Interviewer: Which surface does this binder cover? The target is a YdhG-like domain-containing protein from Archaea, and the binder is a nanobody, with each chain numbered sequentially from its first residue.
Target sequence: MAPQQNASPEMVDDYLARVTPRFRTALQQLRRTIKAAAPGAEEIISYKMPAFRDNGMLVYYGAFKDHCSFFIASAKVRRQFSAELKPFETGKGTLRFTPDRPLPSGLVTRIVKARVAENASRRHAK
Starting nanobody: DVQLVESGGGLVQPGGSLRLSCAASESIFGDSFMAWYRQGPGEQRELVAVITFWGVTKYADSVKGRFTISRDNAKNMVYLLMSNLRPEDTAVYYCNRLFDDPWGQGTQVTVSS

In silico complex, binder last:
Amino acid sequence: MAPQQNASPEMVDDYLARVTPRFRTALQQLRRTIKAAAPGAEEIISYKMPAFRDNGMLVYYGAFKDHCSFFIASAKVRRQFSAELKPFETGKGTLRFTPDRPLPSGLVTRIVKARVAENASRRHAK
Amino acid sequence: DVQLVESGGGLVQPGGSLRLSCAASESIFGDSFMAWYRQGPGEQRELVAVITFWGVTKYADSVKGRFTISRDNAKNMVYLLMSNLRPEDTAVYYCNRLFDDPWGQGTQVTVSS
Repeated sequence: MAPQQNASPEMVDDYLARVTPRFRTALQQLRRTIKAAAPGAEEIISYKMPAFRDNGMLVYYGAFKDHCSFFIASAKVRRQFSAELKPFETGKGTLRFTPDRPLPSGLVTRIVKARVAENASRRHAK
Repeated sequence: DVQLVESGGGLVQPGGSLRLSCAASESIFGDSFMAWYRQGPGEQRELVAVITFWGVTKYADSVKGRFTISRDNAKNMVYLLMSNLRPEDTAVYYCNRLFDDPWGQGTQVTVSS
């Protein structure tokens, strides 16, 4: 299954414009952190939510009724950071955060870089 | 730790229908992307269908229009309704959370005249 083919930062802007202002601020901060960690990554809409792609999917993020969510497109990377992710886990592989308890930017940066490296190593190994 | 158990496979003729079930050992579906995968003989496992916890579905091109994924969070169940089955749909079908491992035993679907 291929991700949605909407590869435009404007579509992510449109998504974020429809999010409540409180969550929008938190998601914009997260978006900036991911962009800085993976400057070559493409922004898309996938599963009707923002995502980043660089030689494969990196992460997804979005707003829901009473929280924001962050999804790592790699079980291996998620396990690598499991101890630090534990406060944000709902116990089922989904990470929740709020504006009052955001994901630490240093953690997000390391996760994104690890996933970029994982995707790149699969490409080089061919 | 969550256990996922697939069932509902079997032998069916081309054009037939089956409904696969995926049961979770505990209530986990409210926050999860749930997915069905399949692995045919000598093939790599492929993603077949995804359902997000807010109801967005996506399908592999090979099954679009014939397969329907659904979830019942109250029963901790995910389903795959397969219609108009073809011989190339023969595979072991696996349920899992998207982005997760390890895998269960799967359920065999065989489409043969």

Designer: It covers a greasy patch with a positively charged rim. On the target, Tyr47, Met49, Tyr60, Phe64 and Phe71 offer aromatic and oily side chains, while Arg78, Arg79, Lys92 and Arg96 supply the charge. The nanobody meets the patch with Phe33 from CDR1, Val50, Thr52, Phe53 and Trp54 from CDR2, and Leu98 and Phe99 from CDR3. Its Asp31, Asp100 and Asp101 pair with the target's arginines. All of this is computed, not measured: the structures are models, and each change in binding reflects how a structure prediction model rates that variant's interface. The starting nanobody is the first reference.

Interviewer: The first candidate carries W54L and V56T, both in CDR2. Would it be preferred over the reference for engaging the target?

Designer: No, the reference is predicted to bind much better, so it stays. In the reference, Trp54 packs against the target's Met49 and Phe64, and Val56 against Tyr47 and Lys48. Leu54 keeps only Phe64, and Thr56 keeps only Lys48. A likely reason is that both replacements offer less greasy surface to a greasy patch, though the pair can't be separated here.

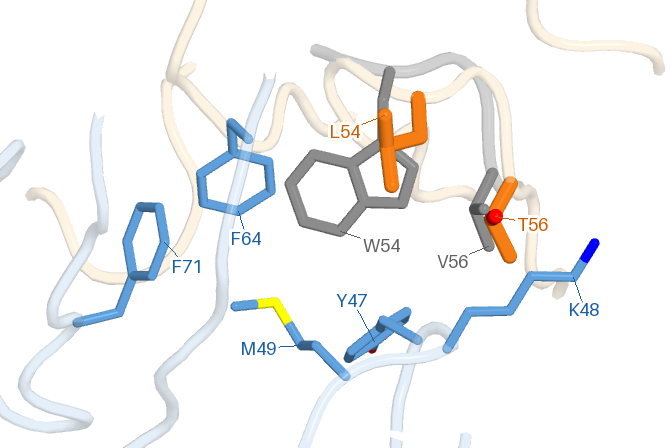
W54L and V56T in CDR2, old side chains gray and new ones orange, with the target's Tyr47, Lys48, Met49, Phe64 and Phe71 in blue. Throughout, dashed lines are the polar contacts of just the one model drawn; the text follows the consensus of the predictions, so the two can differ.

Interviewer: Next, I28L and S32D, both in CDR1. How do they affect the favourability of binding?

Designer: It is predicted to go down, plainly, and the reference stays. Ile28 only grazes the target's Lys92, and Leu28 has no lasting contact. The Ser32 side chain hydrogen-bonds to the backbone of Lys92, and Asp32 loses that bond, keeping only light touches on Lys92 and Thr94. Neighboring Asp31 gains hydrogen bonds to the target's His67 and Ser69, but Trp54 loses Met49. The lost hydrogen bond may matter most, but the two mutations were made together.

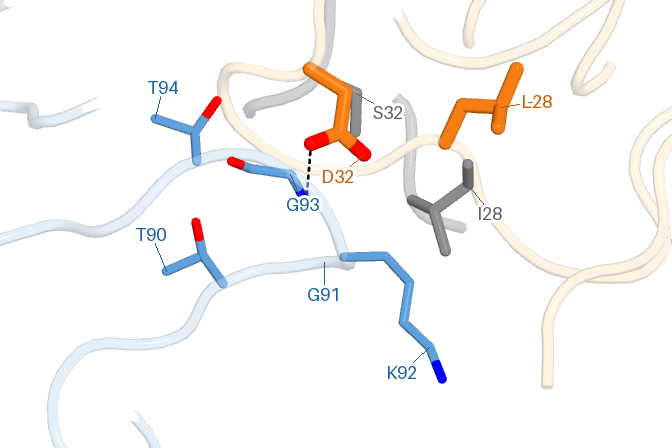
I28L and S32D in CDR1, near the target's Thr90, Gly91, Lys92, Gly93 and Thr94.

Interviewer: The next candidate has I28F alone. Should it be considered a gain-of-binding variant?

Designer: No, it is predicted to lose binding, plainly, and the reference stays. Residue 28 touches Lys92 only lightly before and after, so the larger ring finds no new partner. The one recorded loss is elsewhere, where the binder's Phe53 no longer packs on Phe64. That may contribute, but the contacts at position 28 itself don't explain the drop.

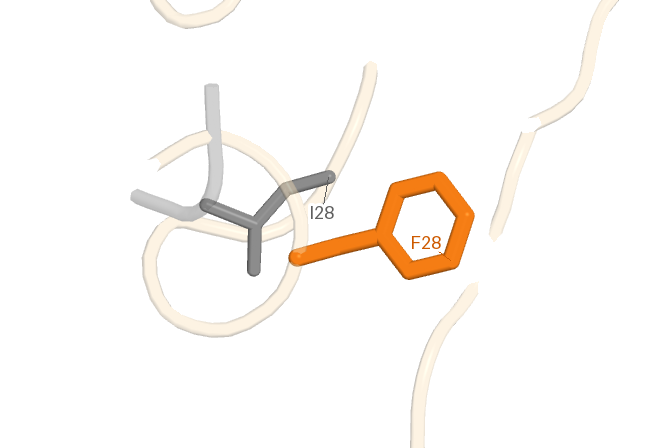
I28F in CDR1, with the old binder laid onto the new pose; no target residue lies close enough to be drawn.

Interviewer: Now I28F again, joined by F33M, also in CDR1. If you tried the pair, what outcome for binding would you anticipate?

Designer: An improvement, a plain one by the prediction, so both mutations carry forward into a new reference. Phe33 packs on the target's Tyr47 and Phe71, while Met33 keeps only Phe71. Meanwhile Trp54 gains a hydrogen bond to the backbone of Tyr47 and packs on Phe71 as well. Because I28F alone scores worse, the methionine appears to make the difference when Phe28 is present. Perhaps its slimmer, flexible chain leaves more room for Trp54.

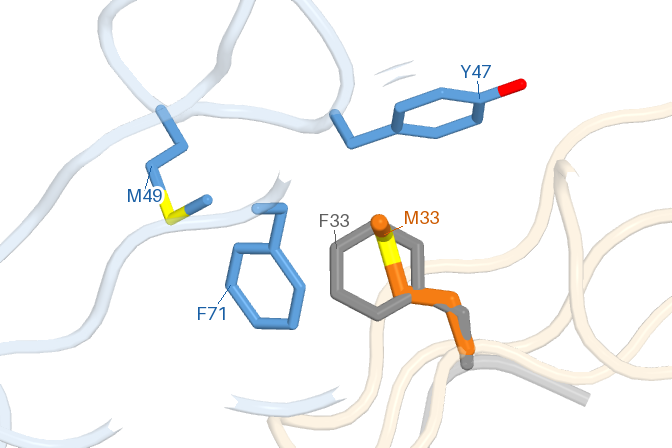
F33M in CDR1, beside the target's Tyr47, Met49 and Phe71.

Interviewer: From that reference, W54F in CDR2. Does it give the binder better affinity?

Designer: No, poorer affinity is predicted, by a plain margin, and the reference stays. Trp54 hydrogen-bonds to the backbone of Tyr47 and packs on Met49, Phe64 and Phe71. Phe54 keeps only Phe64. Asp31 picks up hydrogen bonds to the target's His67 and Ser69, but its backbone bond to Thr94 goes. Phenylalanine is still aromatic, but it is smaller and its side chain can't hydrogen-bond as tryptophan's can, which probably explains the loss.

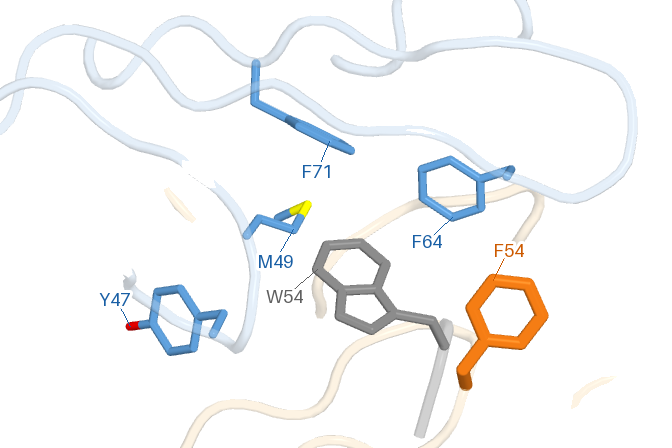
W54F in CDR2, facing the target's Tyr47, Met49, Phe64 and Phe71.

Interviewer: Then K58W, at the far end of CDR2, with D101Y in CDR3. Do they leave binding intact?

Designer: No, they are predicted to impair it badly, and the reference stays. Lys58 packs on the target's Met1 and Tyr47, and Trp58 keeps only Tyr47. Asp101 forms a salt bridge with Arg79, and Tyr101 makes no lasting contact. The whole pose shifts, and Arg97 no longer packs on Lys92. Losing a negative charge opposite an arginine is a plausible cause, but the bulky tryptophan could share the blame.

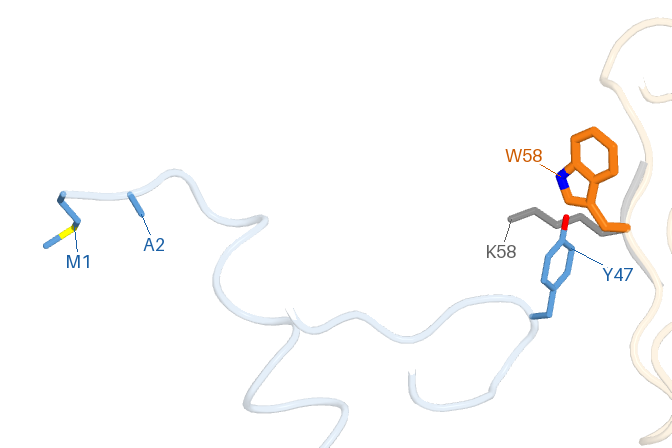
K58W in CDR2, near the target's Met1, Ala2 and Tyr47.

Interviewer: R97W in CDR3 comes next. Would that variant be preferred over the reference?

Designer: Yes, it is predicted to bind plainly better, and R97W is carried forward. Arg97 hydrogen-bonds to the backbone of the target's Lys92 and packs on its side chain. Trp97 gives up the bond but keeps the packing. Met33 also gains contact with Tyr47, while Trp54 lets go of Phe71. The likely benefit is swapping a positive charge beside a lysine for a broad, neutral aromatic surface.

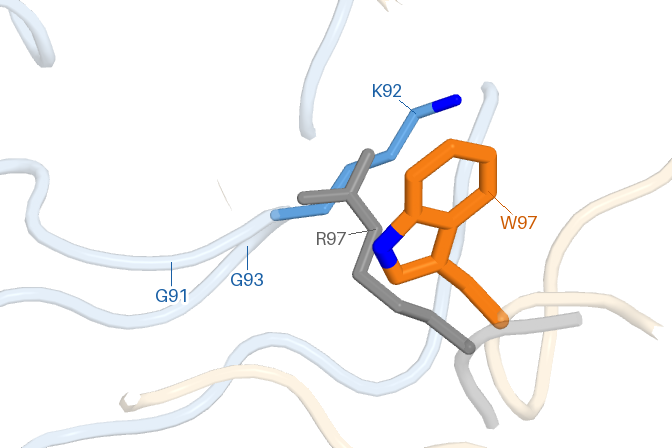
R97W in CDR3, next to the target's Gly91, Lys92 and Gly93.

Interviewer: Now F53H in CDR2 with L98A in CDR3. What happens to the favourability of binding?

Designer: It is predicted to go down sharply, and the reference stays. Phe53 packs on the target's Phe64, Ser69 and Thr94, whereas His53 only brushes Phe71. Leu98 packs on Tyr47, and Ala98 reaches nothing lastingly. Both changes give up greasy surface, which probably hurts, though their shares can't be told apart.

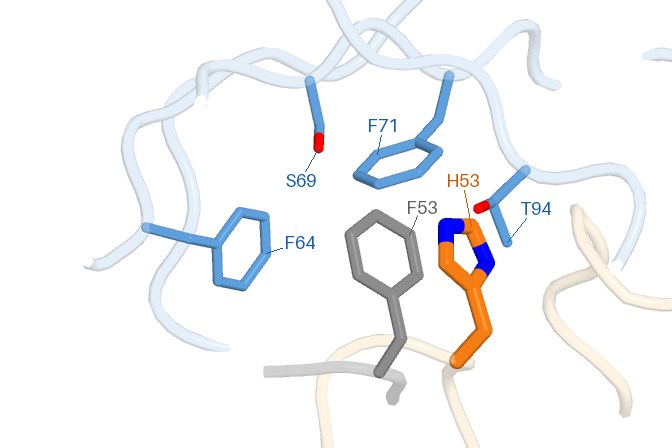
F53H in CDR2, with the target's Phe64, Ser69, Phe71 and Thr94.

Interviewer: Two neighbors in CDR3 change next: D100W and D101M. Should this be considered a gain-of-binding variant?

Designer: No, a large loss of binding is predicted, and the reference stays. Asp100 forms salt bridges with the target's Arg78 and Lys92, and Asp101 with Arg79. Trp100 packs on Arg78, Gly91 and Gly93, and Met101 on Ala75, so contact remains but the charge pairing is gone. Trp54 also loses its hydrogen bond to Tyr47 and its packing on Met49. The positive rim seems to need negative partners more than extra bulk.

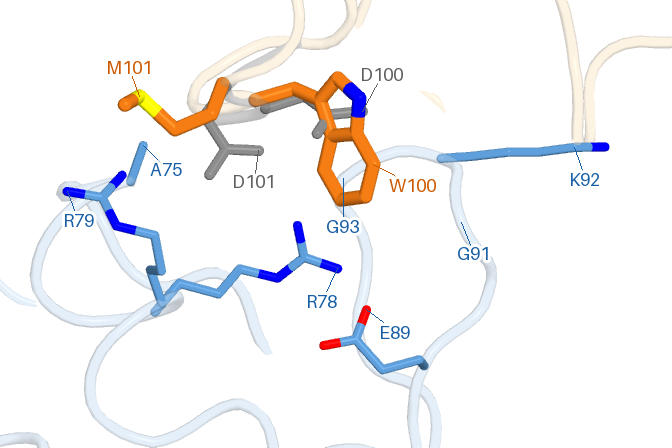
D100W and D101M in CDR3, with the old binder laid onto the new pose and the target's Ala75, Arg78, Arg79, Glu89, Gly91, Lys92 and Gly93 drawn.

Interviewer: F28I in CDR1 and D101R in CDR3 are paired next. What outcome for binding would you anticipate?

Designer: A decline, and a large one by the prediction, so the reference stays. In the reference, Phe28 packs on the target's Glu89, Gly91 and Lys92, and Asp101 holds its salt bridge with Arg79. For the variant, the model can't settle on a trustworthy arrangement, so no new contacts can be read. Placing an arginine where an aspartate faced Arg79 should set like charges against each other, a reasonable suspect, though F28I may add to the damage.

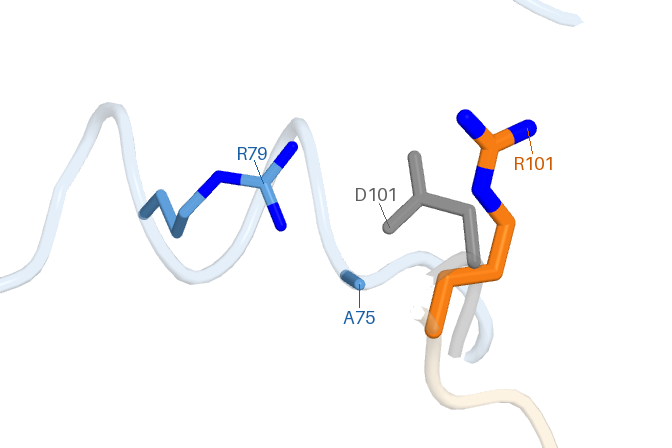
D101R in CDR3, near the target's Ala75 and Arg79.

Interviewer: F53E in CDR2 stands alone. Does it give better affinity than the reference?

Designer: No, much poorer affinity is predicted, and the reference stays. Phe53 packs on the target's Phe64, Ser69 and Thr94. With Glu53 the model loses confidence in how the two proteins dock. The likely reason is that a charged side chain is a poor substitute for a greasy ring beside Phe64.

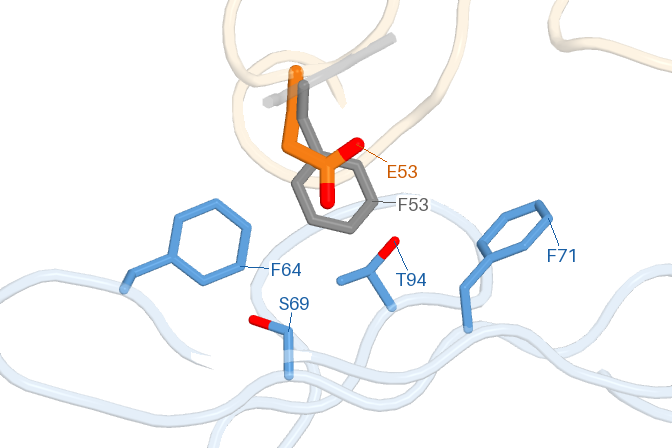
F53E in CDR2, with the variant laid onto the earlier design's pose beside the target's Phe64, Ser69, Phe71 and Thr94.

Interviewer: K58N in CDR2 goes with P102Q in CDR3. Do they leave binding intact?

Designer: Yes, and they are predicted to improve it plainly, so both carry forward. Lys58 packs on the target's Tyr47, while Asn58 packs on Pro3, Gln4 and Tyr47. Pro102 has no lasting contact, and Gln102 just grazes Arg79. Asp100 loses its salt bridge with Arg78 along the way. The shorter, uncharged asparagine may suit the target's N-terminal stretch better, but P102Q hasn't been tested apart from it.

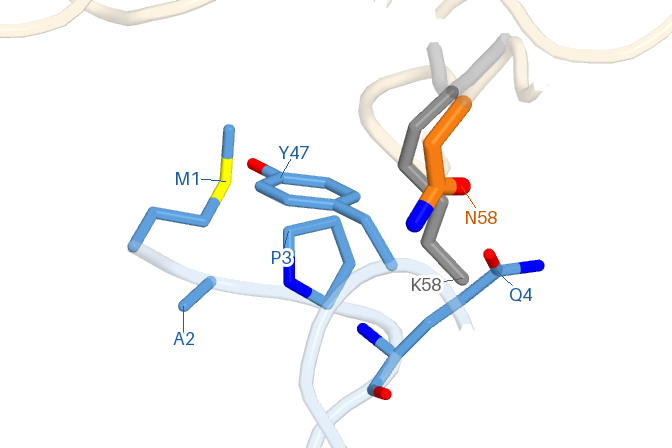
K58N in CDR2, near the target's Met1, Ala2, Pro3, Gln4 and Tyr47.

Interviewer: Back in CDR1, F28Y and D31A. Would this candidate be preferred over the reference?

Designer: No, the reference is predicted to bind far better, and it stays. Asp31 hydrogen-bonds to the target's Thr90, makes a backbone hydrogen bond to Thr94 and forms a salt bridge with Arg96. Ala31 merely packs on Gly93. Phe28 leaves Gly91 and Lys92, and Tyr28 lands on Arg78 as the pose shifts. Ser32 loses its bond to Lys92, and Trp97 its packing there. Alanine can't replace aspartate's charge, which probably weighs heavily, though F28Y came along too.

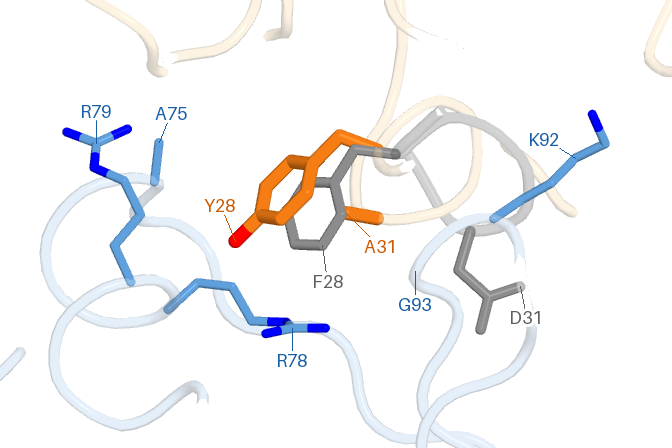
F28Y and D31A in CDR1, with the old binder laid onto the new pose and the target's Ala75, Arg78, Arg79, Lys92 and Gly93 drawn.

Interviewer: F99K in CDR3, on its own. How does it affect the favourability of binding?

Designer: It is predicted to go down sharply, and the reference stays. Phe99 packs on the target's Met57, Tyr60, Phe71 and Ala73. With Lys99 the model finds no docking it trusts. A positive charge in place of that ring probably costs the greasy contacts and suits a surface already rich in positive charge poorly.

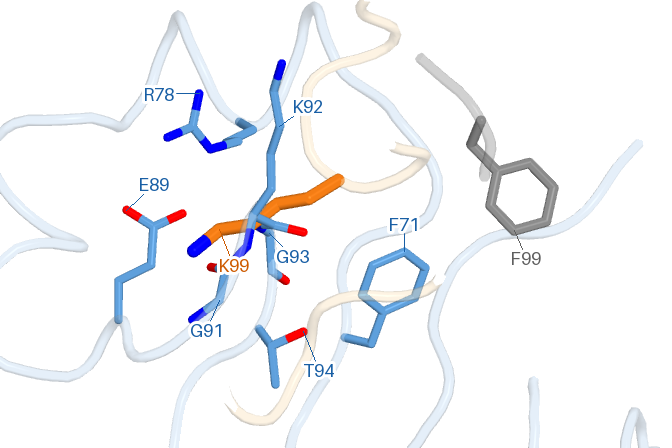
F99K in CDR3, with the variant laid onto the earlier design's pose and the target's Phe71, Arg78, Glu89, Gly91, Lys92, Gly93 and Thr94 drawn.

Interviewer: W54F returns, this time with W97R, which restores the original arginine. Is this a gain-of-binding variant?

Designer: No, a plain loss of binding is predicted, and the reference stays. Trp54 hydrogen-bonds to the backbone of Tyr47 and packs on Tyr47, Met49, Tyr60 and Phe64, while Phe54 keeps only Phe64. Arg97 regains its hydrogen bond to the backbone of Lys92 but sits close to Arg78, another positive charge. The pose shifts, and Asp31 trades Thr90 for His67, Ser69 and Phe64. Both reversals fit the earlier pattern, a smaller ring at 54 and a repelling charge at 97, but their shares are unknown.

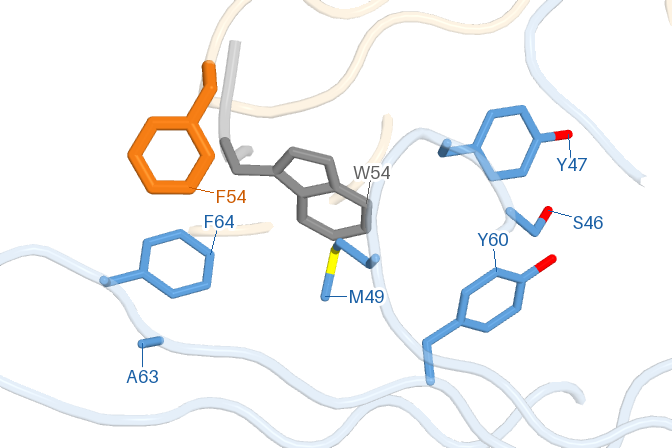
W54F in CDR2, facing the target's Ser46, Tyr47, Met49, Tyr60, Ala63 and Phe64.

Interviewer: And V50F in CDR2 with D100F in CDR3: what would you anticipate for binding?

Designer: A large decline, by the prediction, so the reference stays. Val50 and Phe50 both pack on the target's Tyr47. Asp100 has a salt bridge with Lys92, which Phe100 replaces with packing alone. The pose shifts, and Asp31 loses its contacts with Thr90. The missing negative charge is a likely contributor, but the extra bulk at position 50 can't be ruled out.

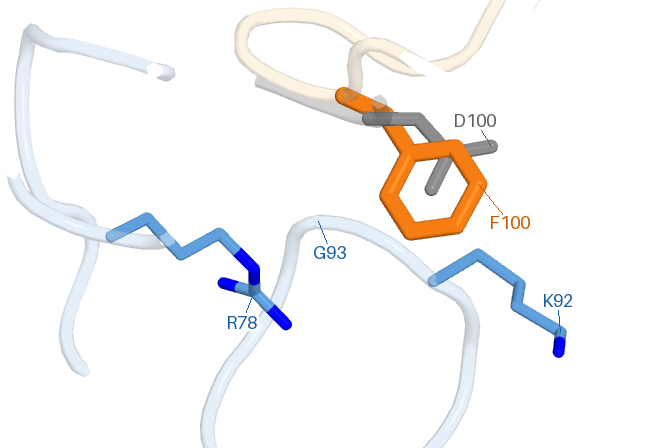
D100F in CDR3, with the old binder laid onto the new pose and the target's Arg78, Lys92 and Gly93 drawn.

Interviewer: Which design stands as the best overall?

Designer: The reference that carries I28F, F33M, K58N, R97W and P102Q. It is predicted to bind far better than the starting nanobody, and the model is confident in its interface.
Best design: DVQLVESGGGLVQPGGSLRLSCAASESFFGDSMMAWYRQGPGEQRELVAVITFWGVTNYADSVKGRFTISRDNAKNMVYLLMSNLRPEDTAVYYCNWLFDDQWGQGTQVTVSS

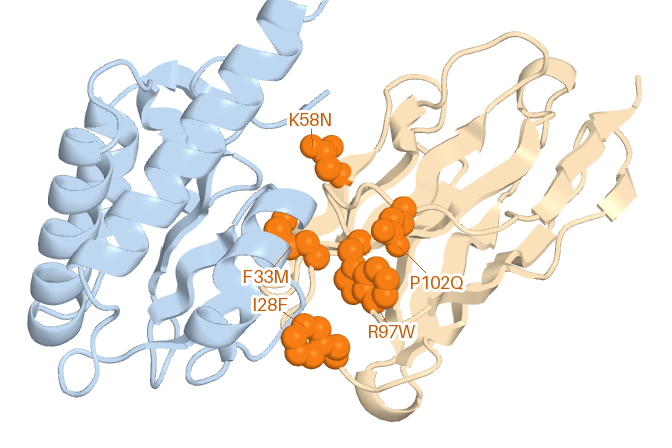
The whole complex of the best design, target in pale blue and binder in pale orange, with the side chains that differ from the start shown as orange spheres.

Interviewer: So what does this target want from a binder?

Designer: The predictions favor large greasy side chains at the center and negative charge around the rim. Position 54 wants tryptophan: leucine and phenylalanine both lose contacts there, and phenylalanine alone is enough to lower predicted binding. Positions 53 and 99 want phenylalanine, since a charged residue at either one is predicted to be very costly by itself. Methionine suits position 33, at least alongside Phe28.

Around the rim, the predictions favor keeping aspartate at 31, 100 and 101, facing Arg96, Lys92 and Arg79. Every candidate that replaces one fares far worse, though always with a second mutation present. Ser32 is worth keeping for its bond to Lys92, with the same caution. At 97, a neutral tryptophan beats arginine beside Lys92. At 58, asparagine looks better than lysine, although P102Q came with it, and tryptophan there appears only in a failed pair.

What to avoid, then, is charge in the greasy center, positive charge facing the arginines and lysine, and trading an aspartate for bulk. Position 28 remains unclear: phenylalanine hurts alone, yet belongs to the best design. Whether any of these nanobodies really binds is still unknown.